Interviewer: The target is a MerR-like DNA binding protein from Chitinophagaceae: MPAELITVSEYCIHYHTDRAFIDALEQNGLITLTLVEEERFIPYDQLEELEWYSRLHRDLELNLEGIDVVRNLLQKIKSMQDHIRELEARLTQLRY

The starting nanobody, numbered sequentially, is: EVQLVESGGGLVQAGGSLRLSCVASGIGFNLFFAAWYRQPPGNERDWVATILGDAAKYADSVKGRFTVSRDNAKNTLYLQMNSLEPEDTATYYCWDYLNGIWGQGTLVTVSS

Designer: All structures and binding outcomes here are computed, not measured.

Interviewer: The first mutant changes the binder's Phe29 to Met and Thr50 to Asp. What happens?

Designer: Phe29 in CDR1 grazes target Gln81, and Thr50 in CDR2 rests against target Leu60. Predicted binding is weaker, so both mutations are dropped. No reliable pose emerges; a charge beside leucine may be costly, but neither change is isolated.

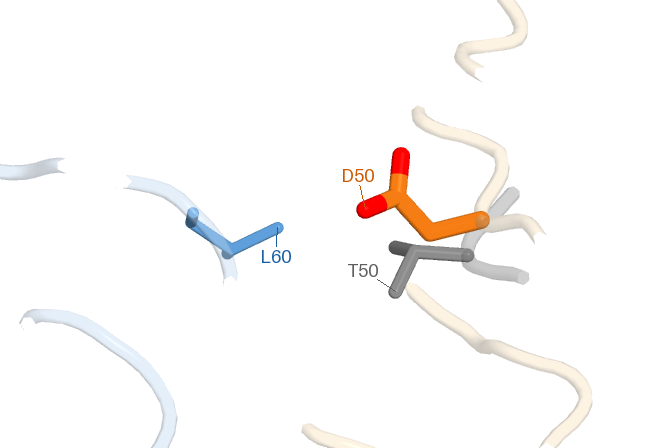
Thr50 to Asp by target Leu60, with the old side chain gray, the new orange and the target blue. Each close-up shows one of several predicted models, with close polar atoms joined by dashes; the text goes by what most predictions agree on, which may be fewer bonds.

Interviewer: What about Phe33 to Asp with Tyr97 to Phe?

Designer: Phe33 in CDR1 covers target Leu56, Leu60 and Leu74. Tyr97 in CDR3 shares the first two and makes a backbone hydrogen bond with target Trp52. The mutant ranks worse and cannot be placed confidently. I suspect aspartate suits this greasy patch poorly.

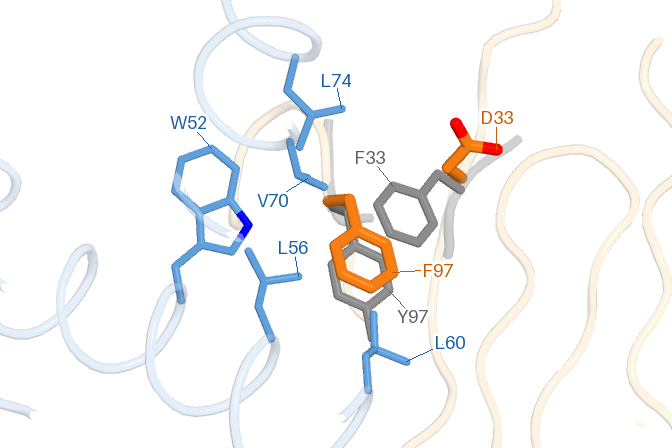
Tyr97 to Phe and Phe33 to Asp, with target Trp52, Leu56, Leu60 and Leu74.

Interviewer: And Lys57 to Glu, in CDR2?

Designer: Lys57 forms a salt bridge with target Glu61. Predicted affinity hardly moves, and lysine stays. Glutamate makes no lasting contact, suggesting the bridge contributes little.

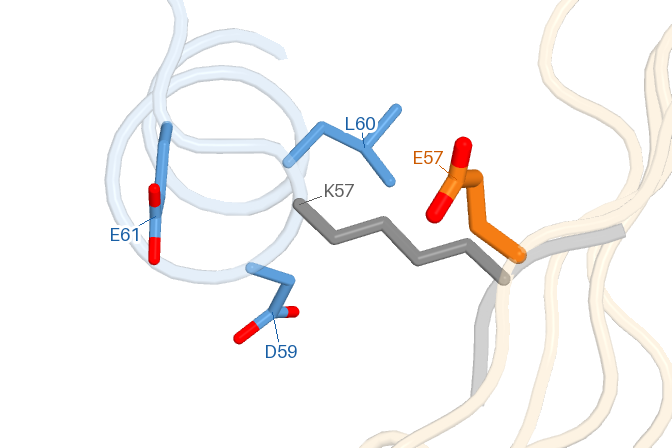
Lys57 to Glu, with target Asp59, Leu60 and Glu61.

Interviewer: Thr50 touches target Leu60. What does Thr50 to Ile do?

Designer: It ranks about the same, so threonine remains. Isoleucine keeps that contact. Elsewhere, binder Glu44 pairs with target Arg58 while binder Asp46 nears target Asp59, so attraction and repulsion may cancel.

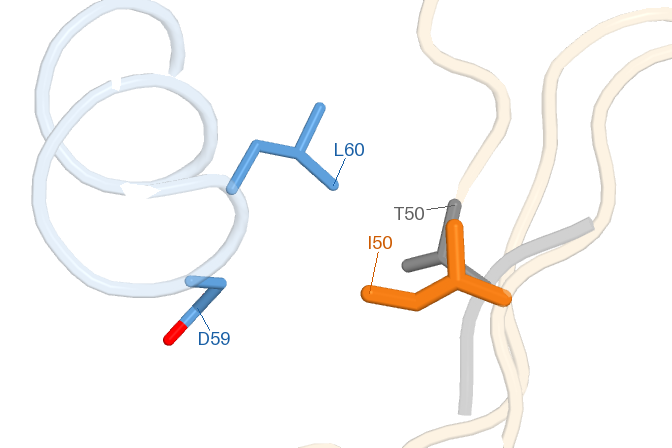
Thr50 to Ile, with target Asp59 and Leu60.

Interviewer: How about Ala56 to Asn?

Designer: This CDR2 alanine has no stable target contact. The mutation is predicted to strengthen binding and joins the baseline. Asparagine makes none either, but neighboring Lys57 now leans on target Leu60, so the effect may come through loop shape.

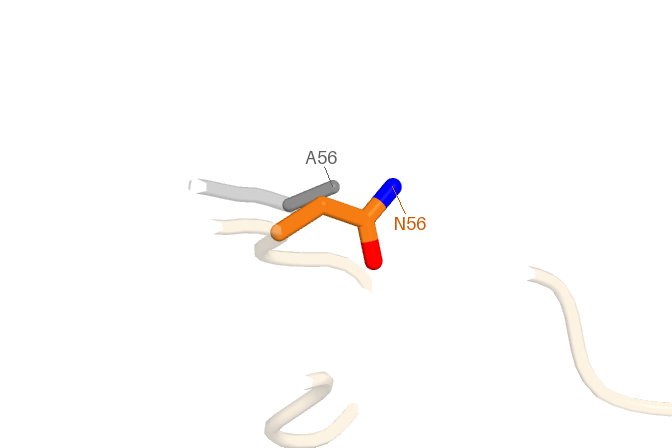
Ala56 to Asn, with no target residue close enough to draw.

Interviewer: Next, Asn30 to Ser with Tyr97 to Leu?

Designer: Asn30 in CDR1 brushes target Gln81, while Tyr97 meets target Trp52, Leu56 and Leu60. Predicted affinity falls. Serine still brushes Gln81, and leucine keeps the backbone bond but trades Leu60 for target Leu74. Binder Phe33 and Lys57 also leave Leu60, and Ile27 loses a backbone bond with target Arg85. Uncovering Leu60 is a plausible cause.

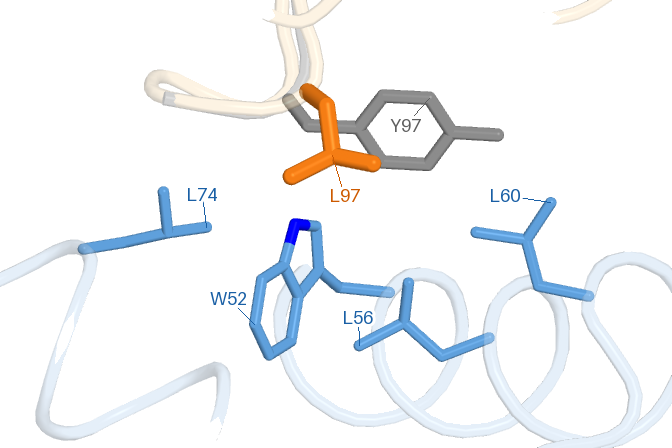
Tyr97 to Leu, with target Trp52, Leu56, Leu60 and Leu74.

Interviewer: And Tyr97 to Val with Leu98 to Phe?

Designer: Tyr97 sits on the leucine patch, and Leu98 against target Leu74, Ile77 and Lys78. This is expected to be a weaker binder. Without a trustworthy pose, contacts cannot tell us why.

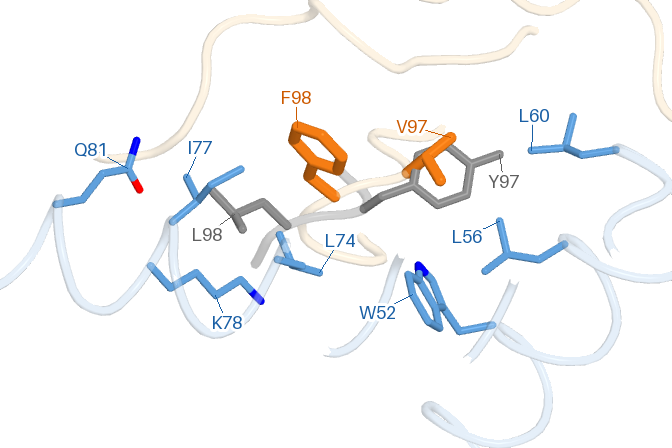
Tyr97 to Val and Leu98 to Phe, with target Trp52, Leu56, Leu60, Leu74, Ile77 and Lys78.

Interviewer: What about Tyr97 to Val alone, on that same patch?

Designer: It ranks worse too, so tyrosine stays. The pose is again uncertain, but short, branched valine probably cannot replace the ring over target Leu56 and Leu60.

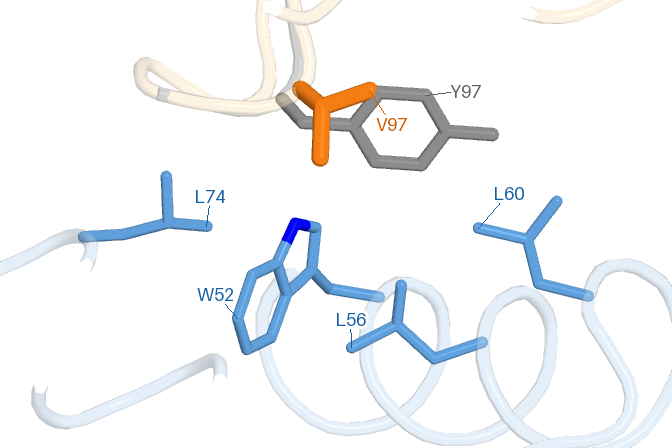
Tyr97 to Val, with target Trp52, Leu56, Leu60 and Leu74.

Interviewer: How do Ile27 to Gln and Leu98 to Val fare?

Designer: Ile27 in CDR1 contacts target Arg85; Leu98 contacts target Leu74, Ile77 and Lys78. Predicted binding is much the same, and neither is kept. Gln27 moves to target Glu88, while valine retains leucine's partners. Binder Asn99 gains a hydrogen bond to target Gln81, perhaps offsetting the loss of Tyr97's backbone bond.

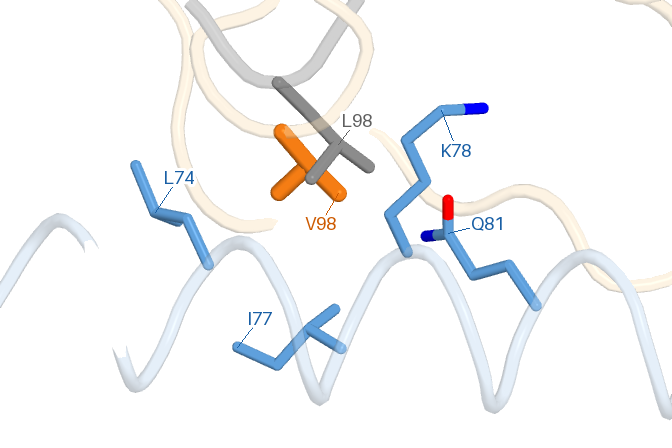
Leu98 to Val, with target Leu74, Ile77, Lys78 and Gln81.

Interviewer: What of Gly28 to Tyr with Gly100 to Arg?

Designer: Gly28 in CDR1 skims target Gln81 and Arg85; Gly100 in CDR3 has no consistent partner. Predicted affinity rises, and both enter the baseline. Arg100 forms a salt bridge with target Glu49 and lies against Trp52, while Tyr28 only grazes target Ile84 and Glu88. Binder Phe32 and Trp47 gain contact with target Leu74 and Leu60, respectively. Arginine suits an acid beside an aromatic ring, though either mutation could be responsible.

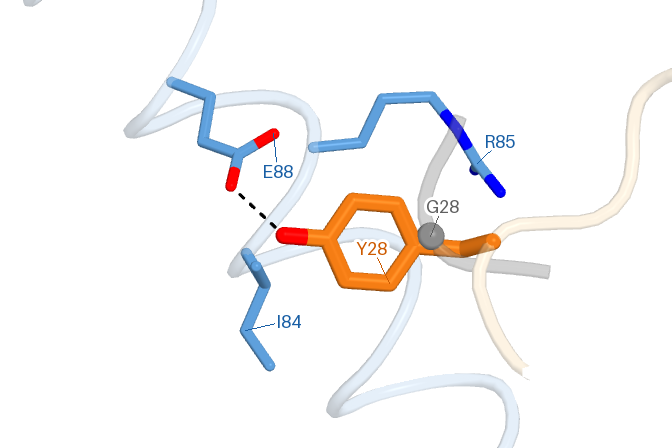
Gly28 to Tyr, with target Ile84, Arg85 and Glu88.

Interviewer: Then Tyr28 to Asn with Thr50 to Glu?

Designer: Tyr28 lightly touches target Ile84 and Glu88, and Thr50 meets target Leu60. Predicted binding is far weaker, with no dependable pose. An acid beside Leu60 is again suspect, but losing the tyrosine may also matter.

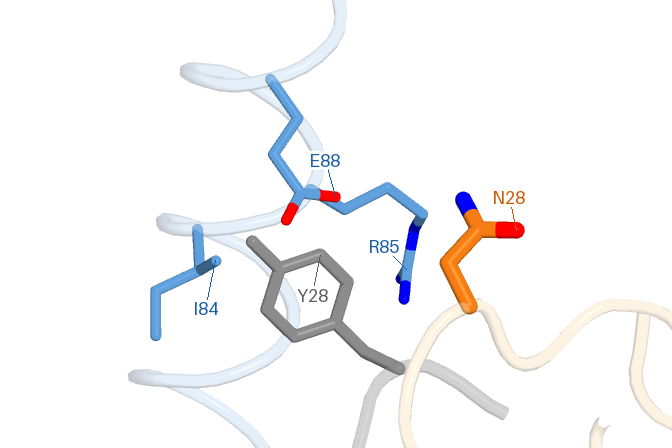
Tyr28 to Asn, with target Ile84, Arg85 and Glu88.

Interviewer: And Ala55 to Gly with Leu98 to Gln?

Designer: Ala55 in CDR2 lacks a steady partner, while Leu98 lies along target Leu74, Ile77 and Lys78. The mutant ranks better and becomes the baseline. Gln98 keeps Leu74 and hydrogen bonds to target Gln81, and binder Tyr28 settles against target Arg85. Glutamine may suit the patch's polar edge, although Gly55, still without a partner, could help by changing the loop.

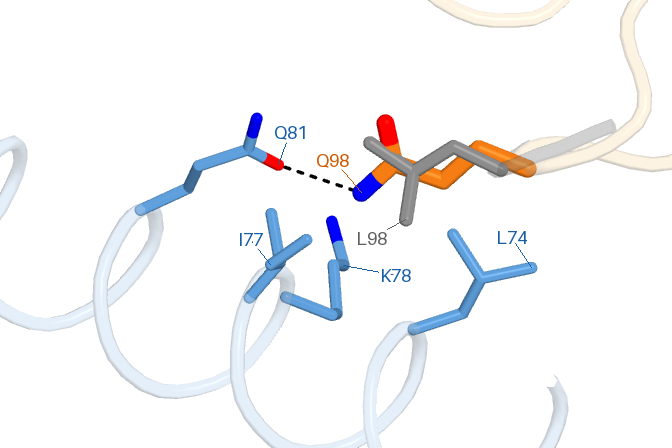
Leu98 to Gln, with target Leu74, Ile77, Lys78 and Gln81.

Interviewer: What does Trp95 to Ser do?

Designer: This CDR3 tryptophan presses against target Trp52 and Arg55. Predicted affinity is essentially unchanged, and tryptophan stays. Ser95 and binder Tyr37 hydrogen bond to Arg55, and binder Tyr97 shifts there from target Leu60. New polar contacts may make up for lost packing.

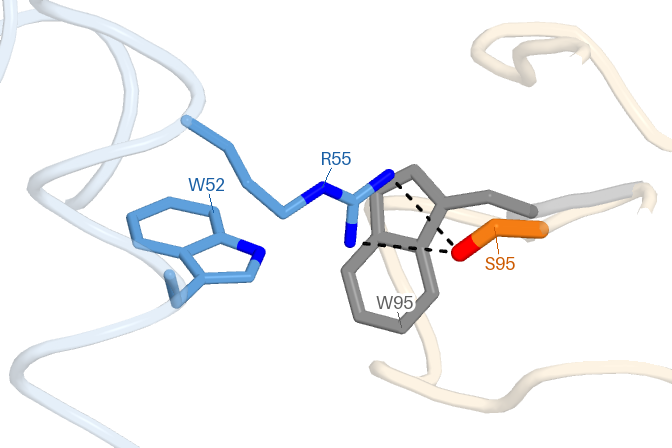
Trp95 to Ser, with target Trp52 and Arg55.

Interviewer: How about Phe32 to Leu with Thr50 to Asp?

Designer: Phe32 in CDR1 covers target Leu74 and Ile77; Thr50 adjoins target Leu60. The pair is predicted to weaken binding greatly. The pose shifts: Leu32 disengages, Asp50 forms a salt bridge with target Arg55, and binder Phe33 leaves Leu60. The bridge apparently cannot repay the disrupted packing, whichever mutation drives it.

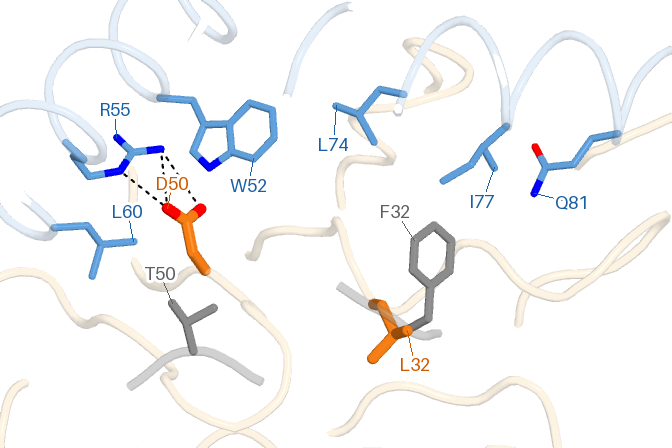
Phe32 to Leu and Thr50 to Asp, with target Arg55, Leu60, Leu74 and Ile77.

Interviewer: And Asn30 to His with Leu52 to Val?

Designer: Neither binder residue, in CDR1 and CDR2 respectively, holds a target contact in this baseline. The ranking is about level, so neither change is kept. Binder Tyr28 gains target Ile84, but the replacements stay unengaged, which probably explains the tolerance.

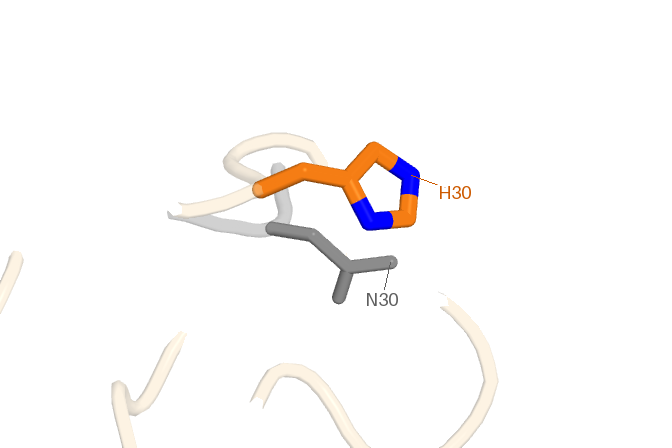
Asn30 to His, with no target residue within drawing range.

Interviewer: What about Phe29 to Ser with Gln98 to Leu?

Designer: Phe29 now rests on target Gln81; Gln98 hydrogen bonds to it and touches target Leu74. Predicted affinity falls. Ser29 loses contact, while Leu98 regains target Ile77 and Lys78 without the hydrogen bond. Binder Tyr28 reaches Gln81, but perhaps cannot replace what the pair gives up there.

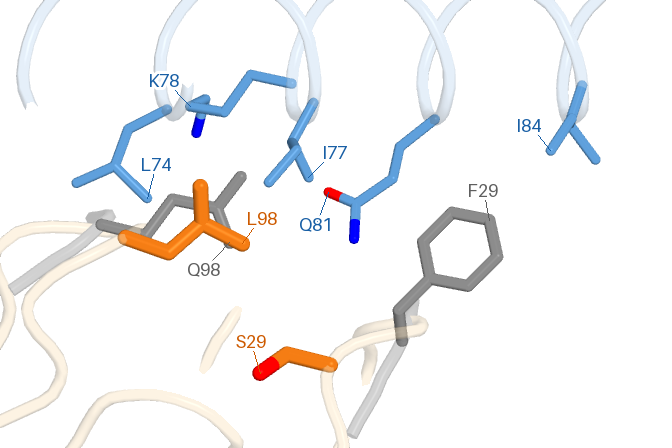
Gln98 to Leu and Phe29 to Ser, with target Leu74, Ile77, Lys78 and Gln81.

Interviewer: And Asn30 to His by itself?

Designer: Asn30 has no stable partner. Predicted binding is about the same, so the baseline stands. Histidine finds no partner either, and binder Tyr28's added contact with target Ile84 seems to matter little.

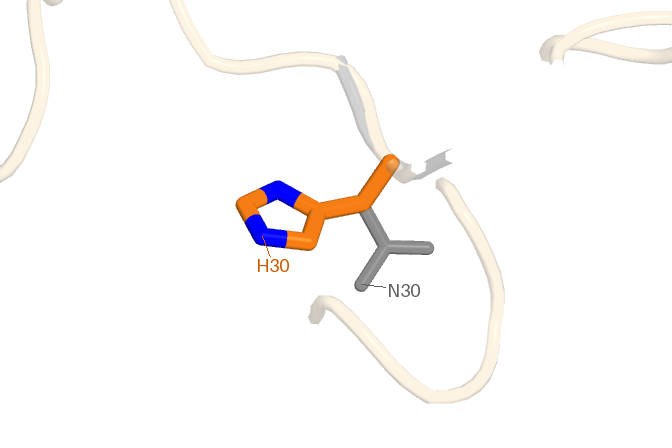
Asn30 to His, with no target residue near enough to show.

Interviewer: Which design is best overall?

Designer: The one carrying Gly28 to Tyr, Ala55 to Gly, Ala56 to Asn, Leu98 to Gln and Gly100 to Arg. It ranks far better than the start, with a moderately confident predicted interface: EVQLVESGGGLVQAGGSLRLSCVASGIYFNLFFAAWYRQPPGNERDWVATILGDGNKYADSVKGRFTVSRDNAKNTLYLQMNSLEPEDTATYYCWDYQNRIWGQGTLVTVSS

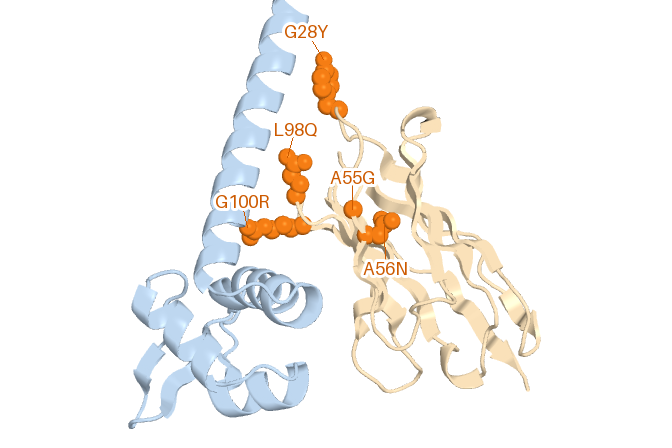
The final complex, target pale blue and binder pale orange, with changed side chains as orange spheres.

Interviewer: So what does this target want from a binder?

Designer: The predictions favor aromatic cover for its helical patch of Leu56, Leu60, Leu74 and Ile77, supplied by binder Phe32, Phe33 and Tyr97. Framework Tyr37, Trp47 and Trp102 add contacts around target Arg55 and Asp59.

At the edges, they favor binder Arg100 by target Glu49 and Trp52, Gln98 and Phe29 by target Gln81, and Tyr28 by target Arg85 and Glu88, although that evidence comes from paired mutations. Binder Asn56 seems to help indirectly, while positions 30, 52, 57 and 95 can tolerate change.

They favor keeping binder position 50 uncharged, as threonine or isoleucine. Avoid small aliphatic replacements for Tyr97, and acids at 33 or 50, facing the target's leucines: every mutant carrying one ranks worse, though the acids always come with a second mutation.